# An antibody Fv against a DksA/TraR zinc finger protein

The surface covered by this binder is mostly helical, with a few adjoining loops, and mixes charged, polar and hydrophobic side chains. It belongs to a zinc finger DksA/TraR C4-type domain-containing protein from Burkholderiales, possibly a single domain of it.

Target sequence: MRSLLRHRLDDLERRLLDMSQTIDVLLRESAGDSASGWTARDSVPRSRTVETALSEVRTALARFEDGSYGLCGTCGAPIEPERLASRPQVLRCRFCEQQG

Starting Fv: VH: QVQLQESGAEVMKPGASVKISCKATGYTSTSYYMEWMKQRPGGGLEYIGEIYPEKGDAYYNEKFKGKATFTADTSSNTAYMQLSSLTSEDSAVYYCARREGFTLYWGQGTTLTVSS VL: DIELTQSPATLSVTPGDSVSLSCRASQSIDLLLHWYQQKSHEPPRLLIKYALARESGIPSRFSGSGSGTDFTLSINSVETEDFGMYFCGQNLNMSYTFGGGTKLEIK

This is the structural model for those sequences.
């Protein structure tokens, strides 16, 4: 159980980093060739969604290191197993997430 | 190059179960995800879920919980999907796809026909 | 769930025409939108990843644009081998969802 969830988090981190790196390459190629049909002006905004997702994944990975993974960051109760199975990066239980 | 070979077409009666296999050949590793997709007549694609064969853990799209069950045999590089309690709405082409990072390597598809 | 809506459902063209296919997401997915081509009796083939990046081996007549919720696949000068189905797909929430597809057919 724990090793699979850790592996899924590692996979998700790699995917998000690959997305970020791919966008960086595309932006550099656009800057070097304005005739290509897309440019930095037309352009890929740096995504707060990717940054937020990475931060969430990193926090979950850090919780593996300190032994608190699977516990709600707000109330300390165990996070629902089905939430972790579908979204291993989740940091709070359902009730605390509803409180905003 | 990695190639995926799915089991052959199936004709099943309502209420039965079927098990579709997906065998990887070529250079492969055990550190990959196997994704499963359903394509209805008319072209719509639906994600069923995934399995991590090395550990045997699976994730299911909520729509397919209780319908689909994933297993894998890493010694034969084969993943399986069982569909239970078949109805005519299960008639579709089913694809397996090996995910490496973002890239999907698709099988050829398994046609399932459920009819009385 | 994130829904992807493709339009038009069918696009009838003559080889040599240039076309645009639309995909709209129900919420922002940034650039996590990918375009696939599916020819008759074949599995889908990745054309464009991350909304903008052509996959290796894909002809330069294919291009992608858009971000957030509104995405376009463009084909400049359609060739006869381009007829078939086109799907958008996304994987922001660690699962895939797909659009309903656009059929590109000969007029």
């Amino acid at each position: 159980m724990r090793s699979l969830l850790r592996h899924r988090l590692d996979d998700l981190e790699r995917r998000l980093l690959d997305m970020s790196q791919t966008i960086d390459v595309l932006l550099r190629e656009s800057a070097g060739d304005s005739a290509s049909g897309w440019t930095a002006r037309d352009s890929v905004p740096r995504s707060r969604t990717v940054e937020t997702a990475l931060s969430e994944v990193r926090t979950a990975l850090a919780r593996f290191e300190d032994g608190s993974y699977g516990l709600c960051g707000t109330c300390g109760a165990p996070i629902e197993p089905e939430r972790l199975a579908s979204r291993p990066q989740v940091l709070r239980c359902r009730f605390c997430e509803q409180q905003g | 190059q990695v190639q995926l070979q799915e089991s052959g077409a199936e004709v099943m009666k309502p209420g039965a179960s079927v098990k579709i296999s997906c065998k990887a050949t070529g250079y492969t590793s055990t550190s990959y995800y196997m994704e499963w997709m359903k394509q209805r007549p008319g072209g719509g694609l639906e994600y069923i879920g995934e399995i991590y064969p090395e550990k045997g853990d699976a994730y299911y799209n909520e729509k397919f919980k209780g319908k689909a069950t994933f297993t894998a045999d890493t010694s034969s590089n084969t993943a399986y999907m069982q569909l239970s309690s078949l109805t005519s709405e299960d008639s579709a082409v089913y694809y397996c796809a090996r995910r490496e990072g973002f890239t999907l390597y698709w099988g050829q598809g398994t046609t399932l026909t459920v009819s009385s | 769930d994130i829904e992807l809506t493709q339009s038009p459902a069918t696009l009838s063209v003559t080889p040599g025409d240039s076309v645009s296919l639309s995909c709209r997401a129900s919420q922002s997915i940034d650039l996590l939108l990918h375009w696939y081509q599916q020819k008759s009796h074949e599995p889908p083939r990745l054309l464009i990843k991350y909304a903008l990046a052509r996959e290796s081996g894909i002809p330069s007549r294919f291009s992608g644009s858009g971000s957030g919720t509104d995405f376009t696949l463009s084909i400049n000068s359609v060739e006869t081998e381009d007829f078939g189905m086109y799907f958008c797909g996304q994987n922001l929430n660690m699962s895939y969802t797909f659009g309903g597809g656009t059929k590109l057919e000969i007029k």

All structures and outcomes here come from computation, and none from experiment. Numbering is sequential along each chain. Binder residues are marked VH or VL, and unmarked residues belong to the target. Each mutant is compared with the parent sequence, the best design up to that point.

## VH p.Tyr33Gln, p.Tyr59Leu and p.Arg99Tyr

The predicted effect of these substitutions, one in each VH CDR, is neutral. Two aromatic rings and a positive charge go, and a new ring arrives. Neither the starting design nor the mutant docks convincingly, so there are no contacts to compare. The parent sequence stays.

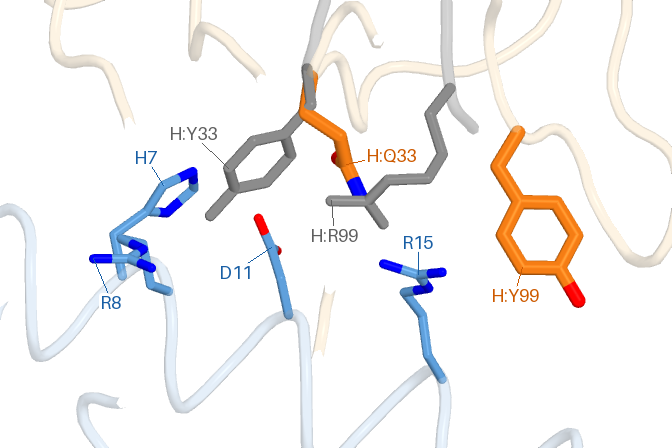
VH p.Tyr33Gln and p.Arg99Tyr near His7, Arg8, Asp11 and Arg15, with old side chains gray, new ones orange and target residues blue. In every panel, a dashed line is a polar contact in that particular model; some don't hold up in repeat predictions, and the text doesn't count them.

## VH p.Glu100Asp and p.Gly101Asn with VL p.Asp30Leu

Together these have a strongly positive predicted effect, and a defined pose emerges. VL Leu30, in CDR-L1, packs against Met19 and Thr49. In CDR-H3, VH Asn101 grazes Arg14 and Arg15, while VH Asp100 makes no lasting contact. Leucine plausibly suits a methionine neighbor better than a carboxylate does, although no substitution is isolated. All three enter the parent sequence.

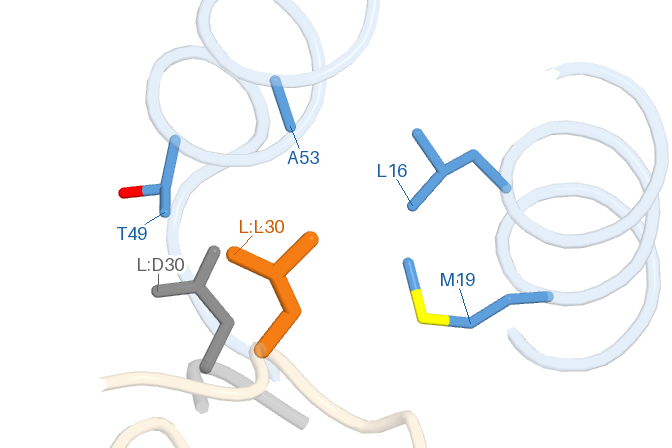
VL p.Asp30Leu near Leu16, Met19, Thr49 and Ala53, with the earlier binder overlaid on the mutant's pose.

## VL p.Leu30Gly, p.Lys49Gln and p.Leu52Ser

Here the predicted effect is strongly negative. In the parent sequence, VL Leu30 covers Met19 and Thr49, VL Leu52 of CDR-L2 lies against Ile23, Leu26 and Ser43, and framework VL Lys49 just reaches Thr22. The mutant has no reliable pose, probably because glycine and serine cannot replace two hydrophobic side chains. It is discarded.

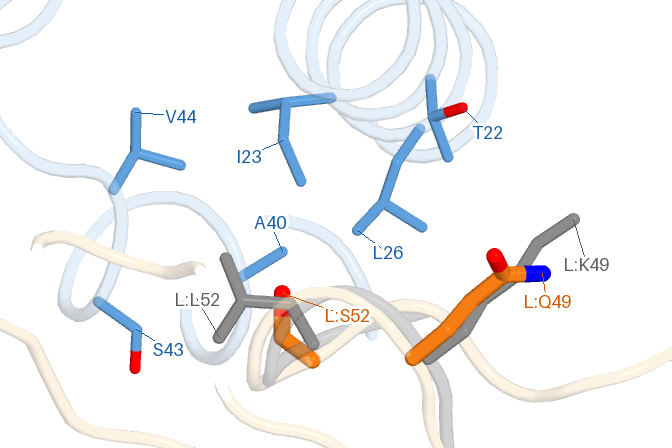
VL p.Leu52Ser and p.Lys49Gln, overlaid on the parent's pose, near Thr22, Ile23, Leu26, Ala40, Ser43 and Val44.

## VH p.Asp57Val with VL p.Leu32Asn

This pair has a negative predicted effect and is dropped. In CDR-H2, packing of VH Asp57 on Leu4 gives way to faint contact of valine with Leu4 and His7. VL Asn32 still meets Met19, but its amide is presumably a poorer partner than leucine. Elsewhere, VH Phe102 gains Met19 and VL Leu31 gains Arg46, while VL Leu52 leaves Ile23 and Ser43 and VH Glu50 stops packing on Arg8.

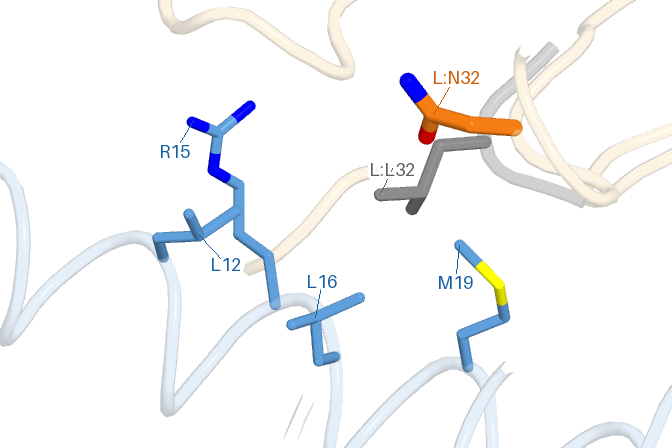
VL p.Leu32Asn near Leu12, Arg15, Leu16 and Met19.

## VH p.Glu50Ile with VL p.Leu30Phe and p.Leu32Ile

The predicted effect is strongly negative, so the parent sequence stands. VH p.Glu50Ile removes a CDR-H2 salt bridge to Arg8, and the VL substitutions reshape two leucines that rest on Met19. Docking becomes uncertain. Lost charge pairing, poor fit or both could be responsible.

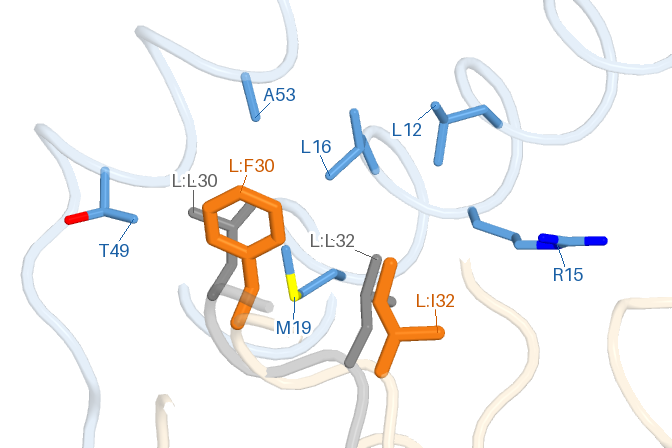
VL p.Leu30Phe and p.Leu32Ile near Leu12, Arg15, Leu16, Met19, Thr49 and Ala53.

## VH p.Asp57Leu

Alone, this substitution has a neutral predicted effect and is not kept. Leucine retains the aspartate's contact with Leu4 and adds His7, while VH Glu50 loses its packing on Arg8. The position appears to tolerate either an acidic or a hydrophobic side chain.

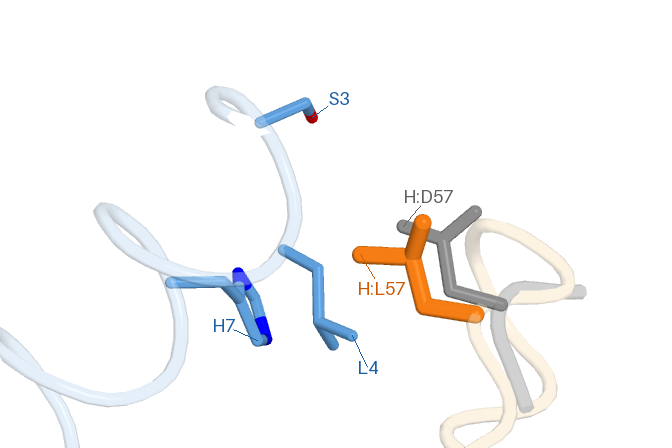
VH p.Asp57Leu near Ser3, Leu4 and His7.

## VL p.Leu30Asp, p.Leu92Phe and p.Met94Pro

For this mutant the predicted effect is negative. VL Asp30 hydrogen-bonds to Thr49 but gives up Met19. In CDR-L3, VL Phe92 trades light contact with Leu12 and Arg15 for equally light contact with Ala53 and Gln89.

VL Met94 packs on Arg8, Ser86 and Pro88 and forms a backbone-to-backbone hydrogen bond with Ser86. Proline keeps only the Ser86 packing, and its lack of an amide hydrogen may explain the missing bond. VH Glu50, VL Tyr50 and VL Leu52 also lose some packing. Nothing is carried forward.

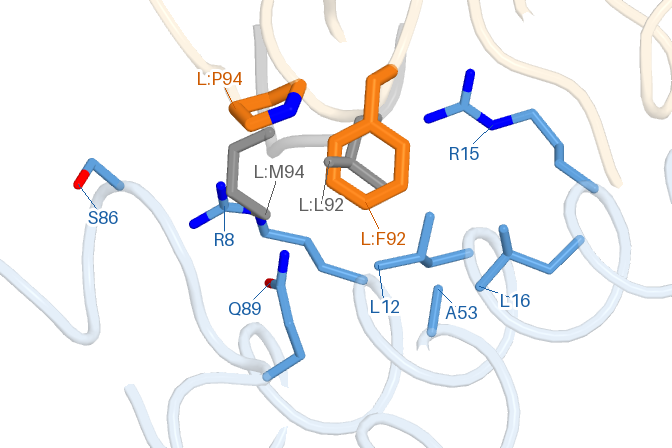
VL p.Met94Pro and p.Leu92Phe near Arg8, Leu12, Arg15, Leu16, Ala53, Ser86 and Gln89.

## VH p.Glu50Ala with VL p.Lys49Glu and p.Asn93Ile

A strongly negative predicted effect rules out this combination. It removes the VH Glu50 salt bridge to Arg8, reverses a charge beside Thr22 and replaces VL Asn93, which packs on Arg87. No dependable pose remains. Both mutants lacking VH Glu50 fare badly, but each carries other substitutions that could be the cause.

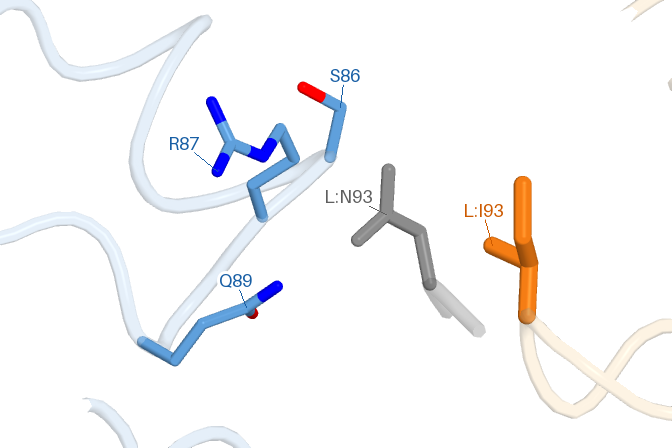
VL p.Asn93Ile near Ser86, Arg87 and Gln89.

## VH p.Lys55Gln and p.Phe102Pro with VL p.Leu30Met

The predicted effect comes out neutral, leaving the parent sequence unchanged. Where VH Lys55 only brushes His7, glutamine packs on it and hydrogen-bonds to both His7 and Ser3. VH Pro102 preserves the phenylalanine's contact with Asp18, and VL Met30 keeps Thr49 while exchanging Met19 for Ala53. VH Tyr33 and VH Asp57 gain hydrogen bonds too. The contacts do not explain why these additions bring no net benefit.

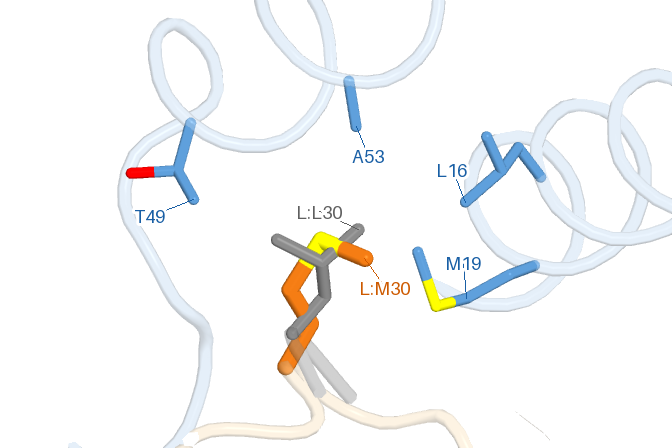
VL p.Leu30Met near Leu16, Met19, Thr49 and Ala53.

## VL p.Leu32Ile

The predicted effect of this single substitution is strongly negative, and leucine stays. VL Leu32 packs on Met19, whereas its isomer leaves the complex without a trustworthy pose. Isoleucine branches at the beta carbon, next to the backbone. Leucine and asparagine, which both maintain the contact, branch one carbon farther out, so shape seems to matter more than hydrophobicity alone. This substitution could by itself account for the result of the earlier triple mutant containing it.

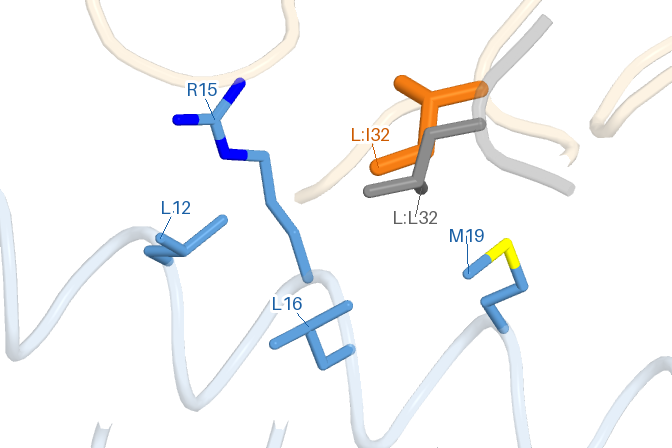
VL p.Leu32Ile near Leu12, Arg15, Leu16 and Met19.

## VH p.Ala58Ser with VL p.Tyr50Asp and p.Ala53Val

These three give a negative predicted effect and are set aside. VL Tyr50, in CDR-L2, hydrogen-bonds to Asp18 and packs on Asp18, Met19 and Thr22. Aspartate merely skims Arg15 and may be repelled by Asp18, making it the likeliest cause. VH residue 58 and VL residue 53 make only marginal contacts before and after, and VL Leu52 loses Ile23.

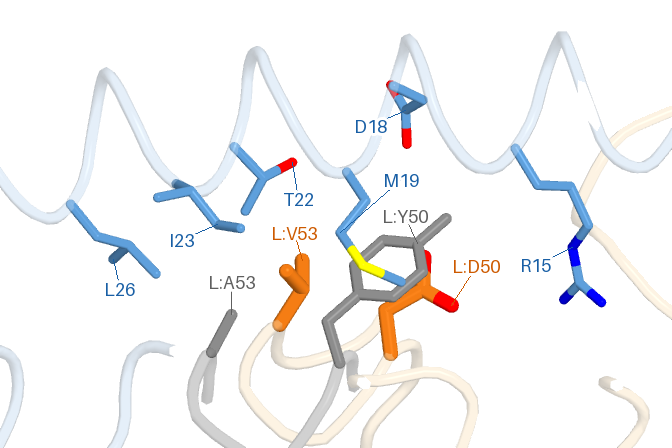
VL p.Tyr50Asp and p.Ala53Val near Arg15, Asp18, Met19, Thr22, Ile23 and Leu26.

## VH p.Asn101Tyr with VL p.Leu30Asp and p.Asn91Asp

The predicted effect is strongly negative, and the mutant is rejected. It enlarges a side chain beside Arg14 and Arg15, removes a leucine from Met19 and adds charge at VL Asn91, whose backbone hydrogen-bonds to Arg15. The pose is no longer well defined. An earlier mutant docks with VL Asp30, so the two changes near Arg15 probably contribute.

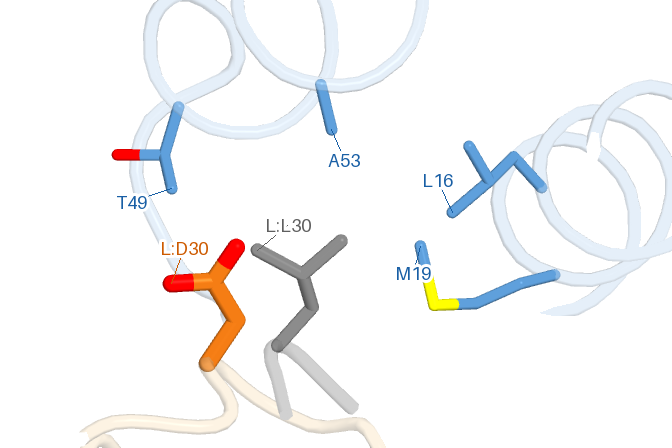
VL p.Leu30Asp, overlaid on the parent's pose, near Leu16, Met19, Thr49 and Ala53.

## VH p.Asn101Gly with VL p.Asn93Leu

In combination these have a negative predicted effect, and neither is retained. VH Gly101 keeps a slight contact with Arg15 but loses Arg14, and VL Leu93 packs on Arg87 as asparagine does. The larger changes lie elsewhere: packing disappears between VH Glu50 and Arg8, VL Leu52 and Ile23, and VL Met94 and Ser86. This suggests a small shift of the whole binder.

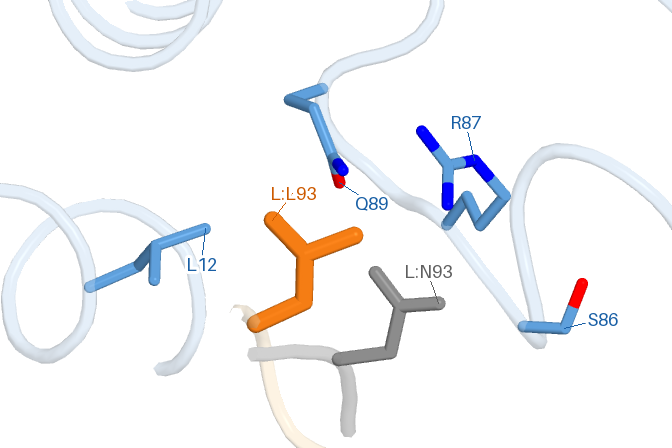
VL p.Asn93Leu near Leu12, Ser86, Arg87 and Gln89.

## VL p.Ser95Pro

This substitution has a positive predicted effect and joins the parent sequence. Neither serine nor proline contacts the target consistently. However, VL Leu32 and VL Asn91 now pack on Arg15, and VH Tyr33 hydrogen-bonds to the His7 backbone, while VL Met94 loses Pro88. Proline restricts backbone rotation and may hold CDR-L3 in a more suitable shape.

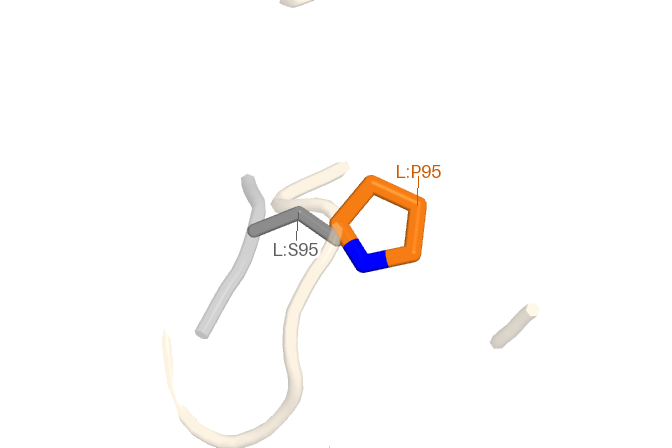
VL p.Ser95Pro, with no target residue close enough to be drawn.

## VL p.Met94Phe and p.Tyr96Phe

The predicted effect of this CDR-L3 pair is positive, and both are kept. VL Phe94 gives up the methionine's contact with Arg8, but preserves the packing and backbone pairing with Ser86 and adds another hydrogen bond to it. VL Phe96 packs on Arg15 where tyrosine forms a hydrogen bond.

VH Asn101 now packs on Arg15 and Asp18. Against these gains, VH Phe102 leaves Arg14 and Asp18, VH Tyr33 loses its bond to the His7 backbone, and VH Glu50 lies near the like-charged Asp11. The benefit cannot be assigned to either substitution alone.

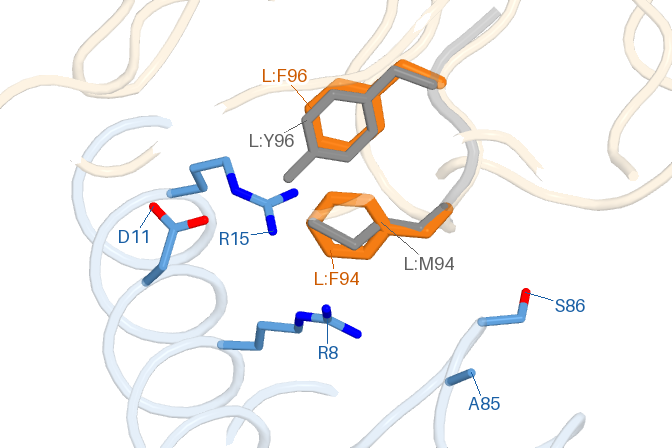
VL p.Met94Phe and p.Tyr96Phe near Arg8, Asp11, Arg15, Ala85 and Ser86.

## What the target asks of a binder

That mutant is the best design overall, with a confidently modelled interface and a far better prediction than the start. It carries VH p.Glu100Asp and p.Gly101Asn, and VL p.Asp30Leu, p.Met94Phe, p.Ser95Pro and p.Tyr96Phe.

Final Fv: VH: QVQLQESGAEVMKPGASVKISCKATGYTSTSYYMEWMKQRPGGGLEYIGEIYPEKGDAYYNEKFKGKATFTADTSSNTAYMQLSSLTSEDSAVYYCARRDNFTLYWGQGTTLTVSS VL: DIELTQSPATLSVTPGDSVSLSCRASQSILLLLHWYQQKSHEPPRLLIKYALARESGIPSRFSGSGSGTDFTLSINSVETEDFGMYFCGQNLNFPFTFGGGTKLEIK

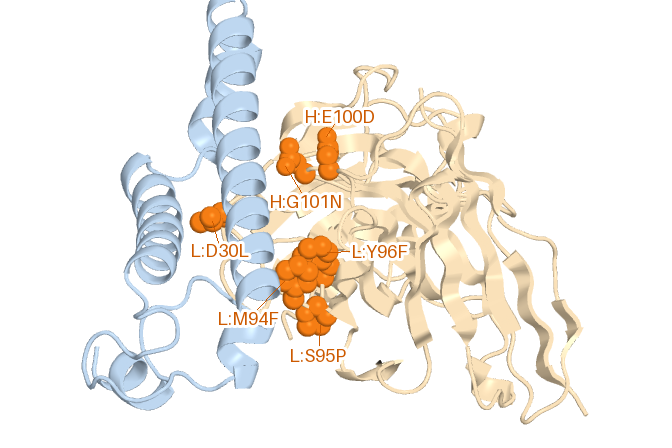
The whole final complex, with the target pale blue, the binder pale orange and side chains that differ from the start as orange spheres.

The predictions favor hydrophobic cover for Met19, Ile23 and Leu26, supplied by leucines at VL positions 30, 31, 32 and 52. VL Tyr50 adds a ring against Met19 and a hydrogen bond to Asp18. Around Arg15 they favor packing by VL Phe96 and VH Asn101, with a backbone hydrogen bond from VL Asn91. At Ser86 they favor backbone pairing by VL Phe94, with proline next to it at VL position 95.

Toward the target's N-terminus, VH Tyr33 and VH Tyr52 meet His7, VH Tyr59 meets Arg8, and VH Arg99 forms a salt bridge with Asp11, though none of these is tested alone. VH position 57 accepts aspartate or leucine.

The clearest thing to avoid is isoleucine at VL position 32. On the weaker evidence of combined substitutions, the predictions also disfavor small or polar replacements for the contacting leucines, aspartate at VL position 50, proline at VL position 94 and loss of VH Glu50.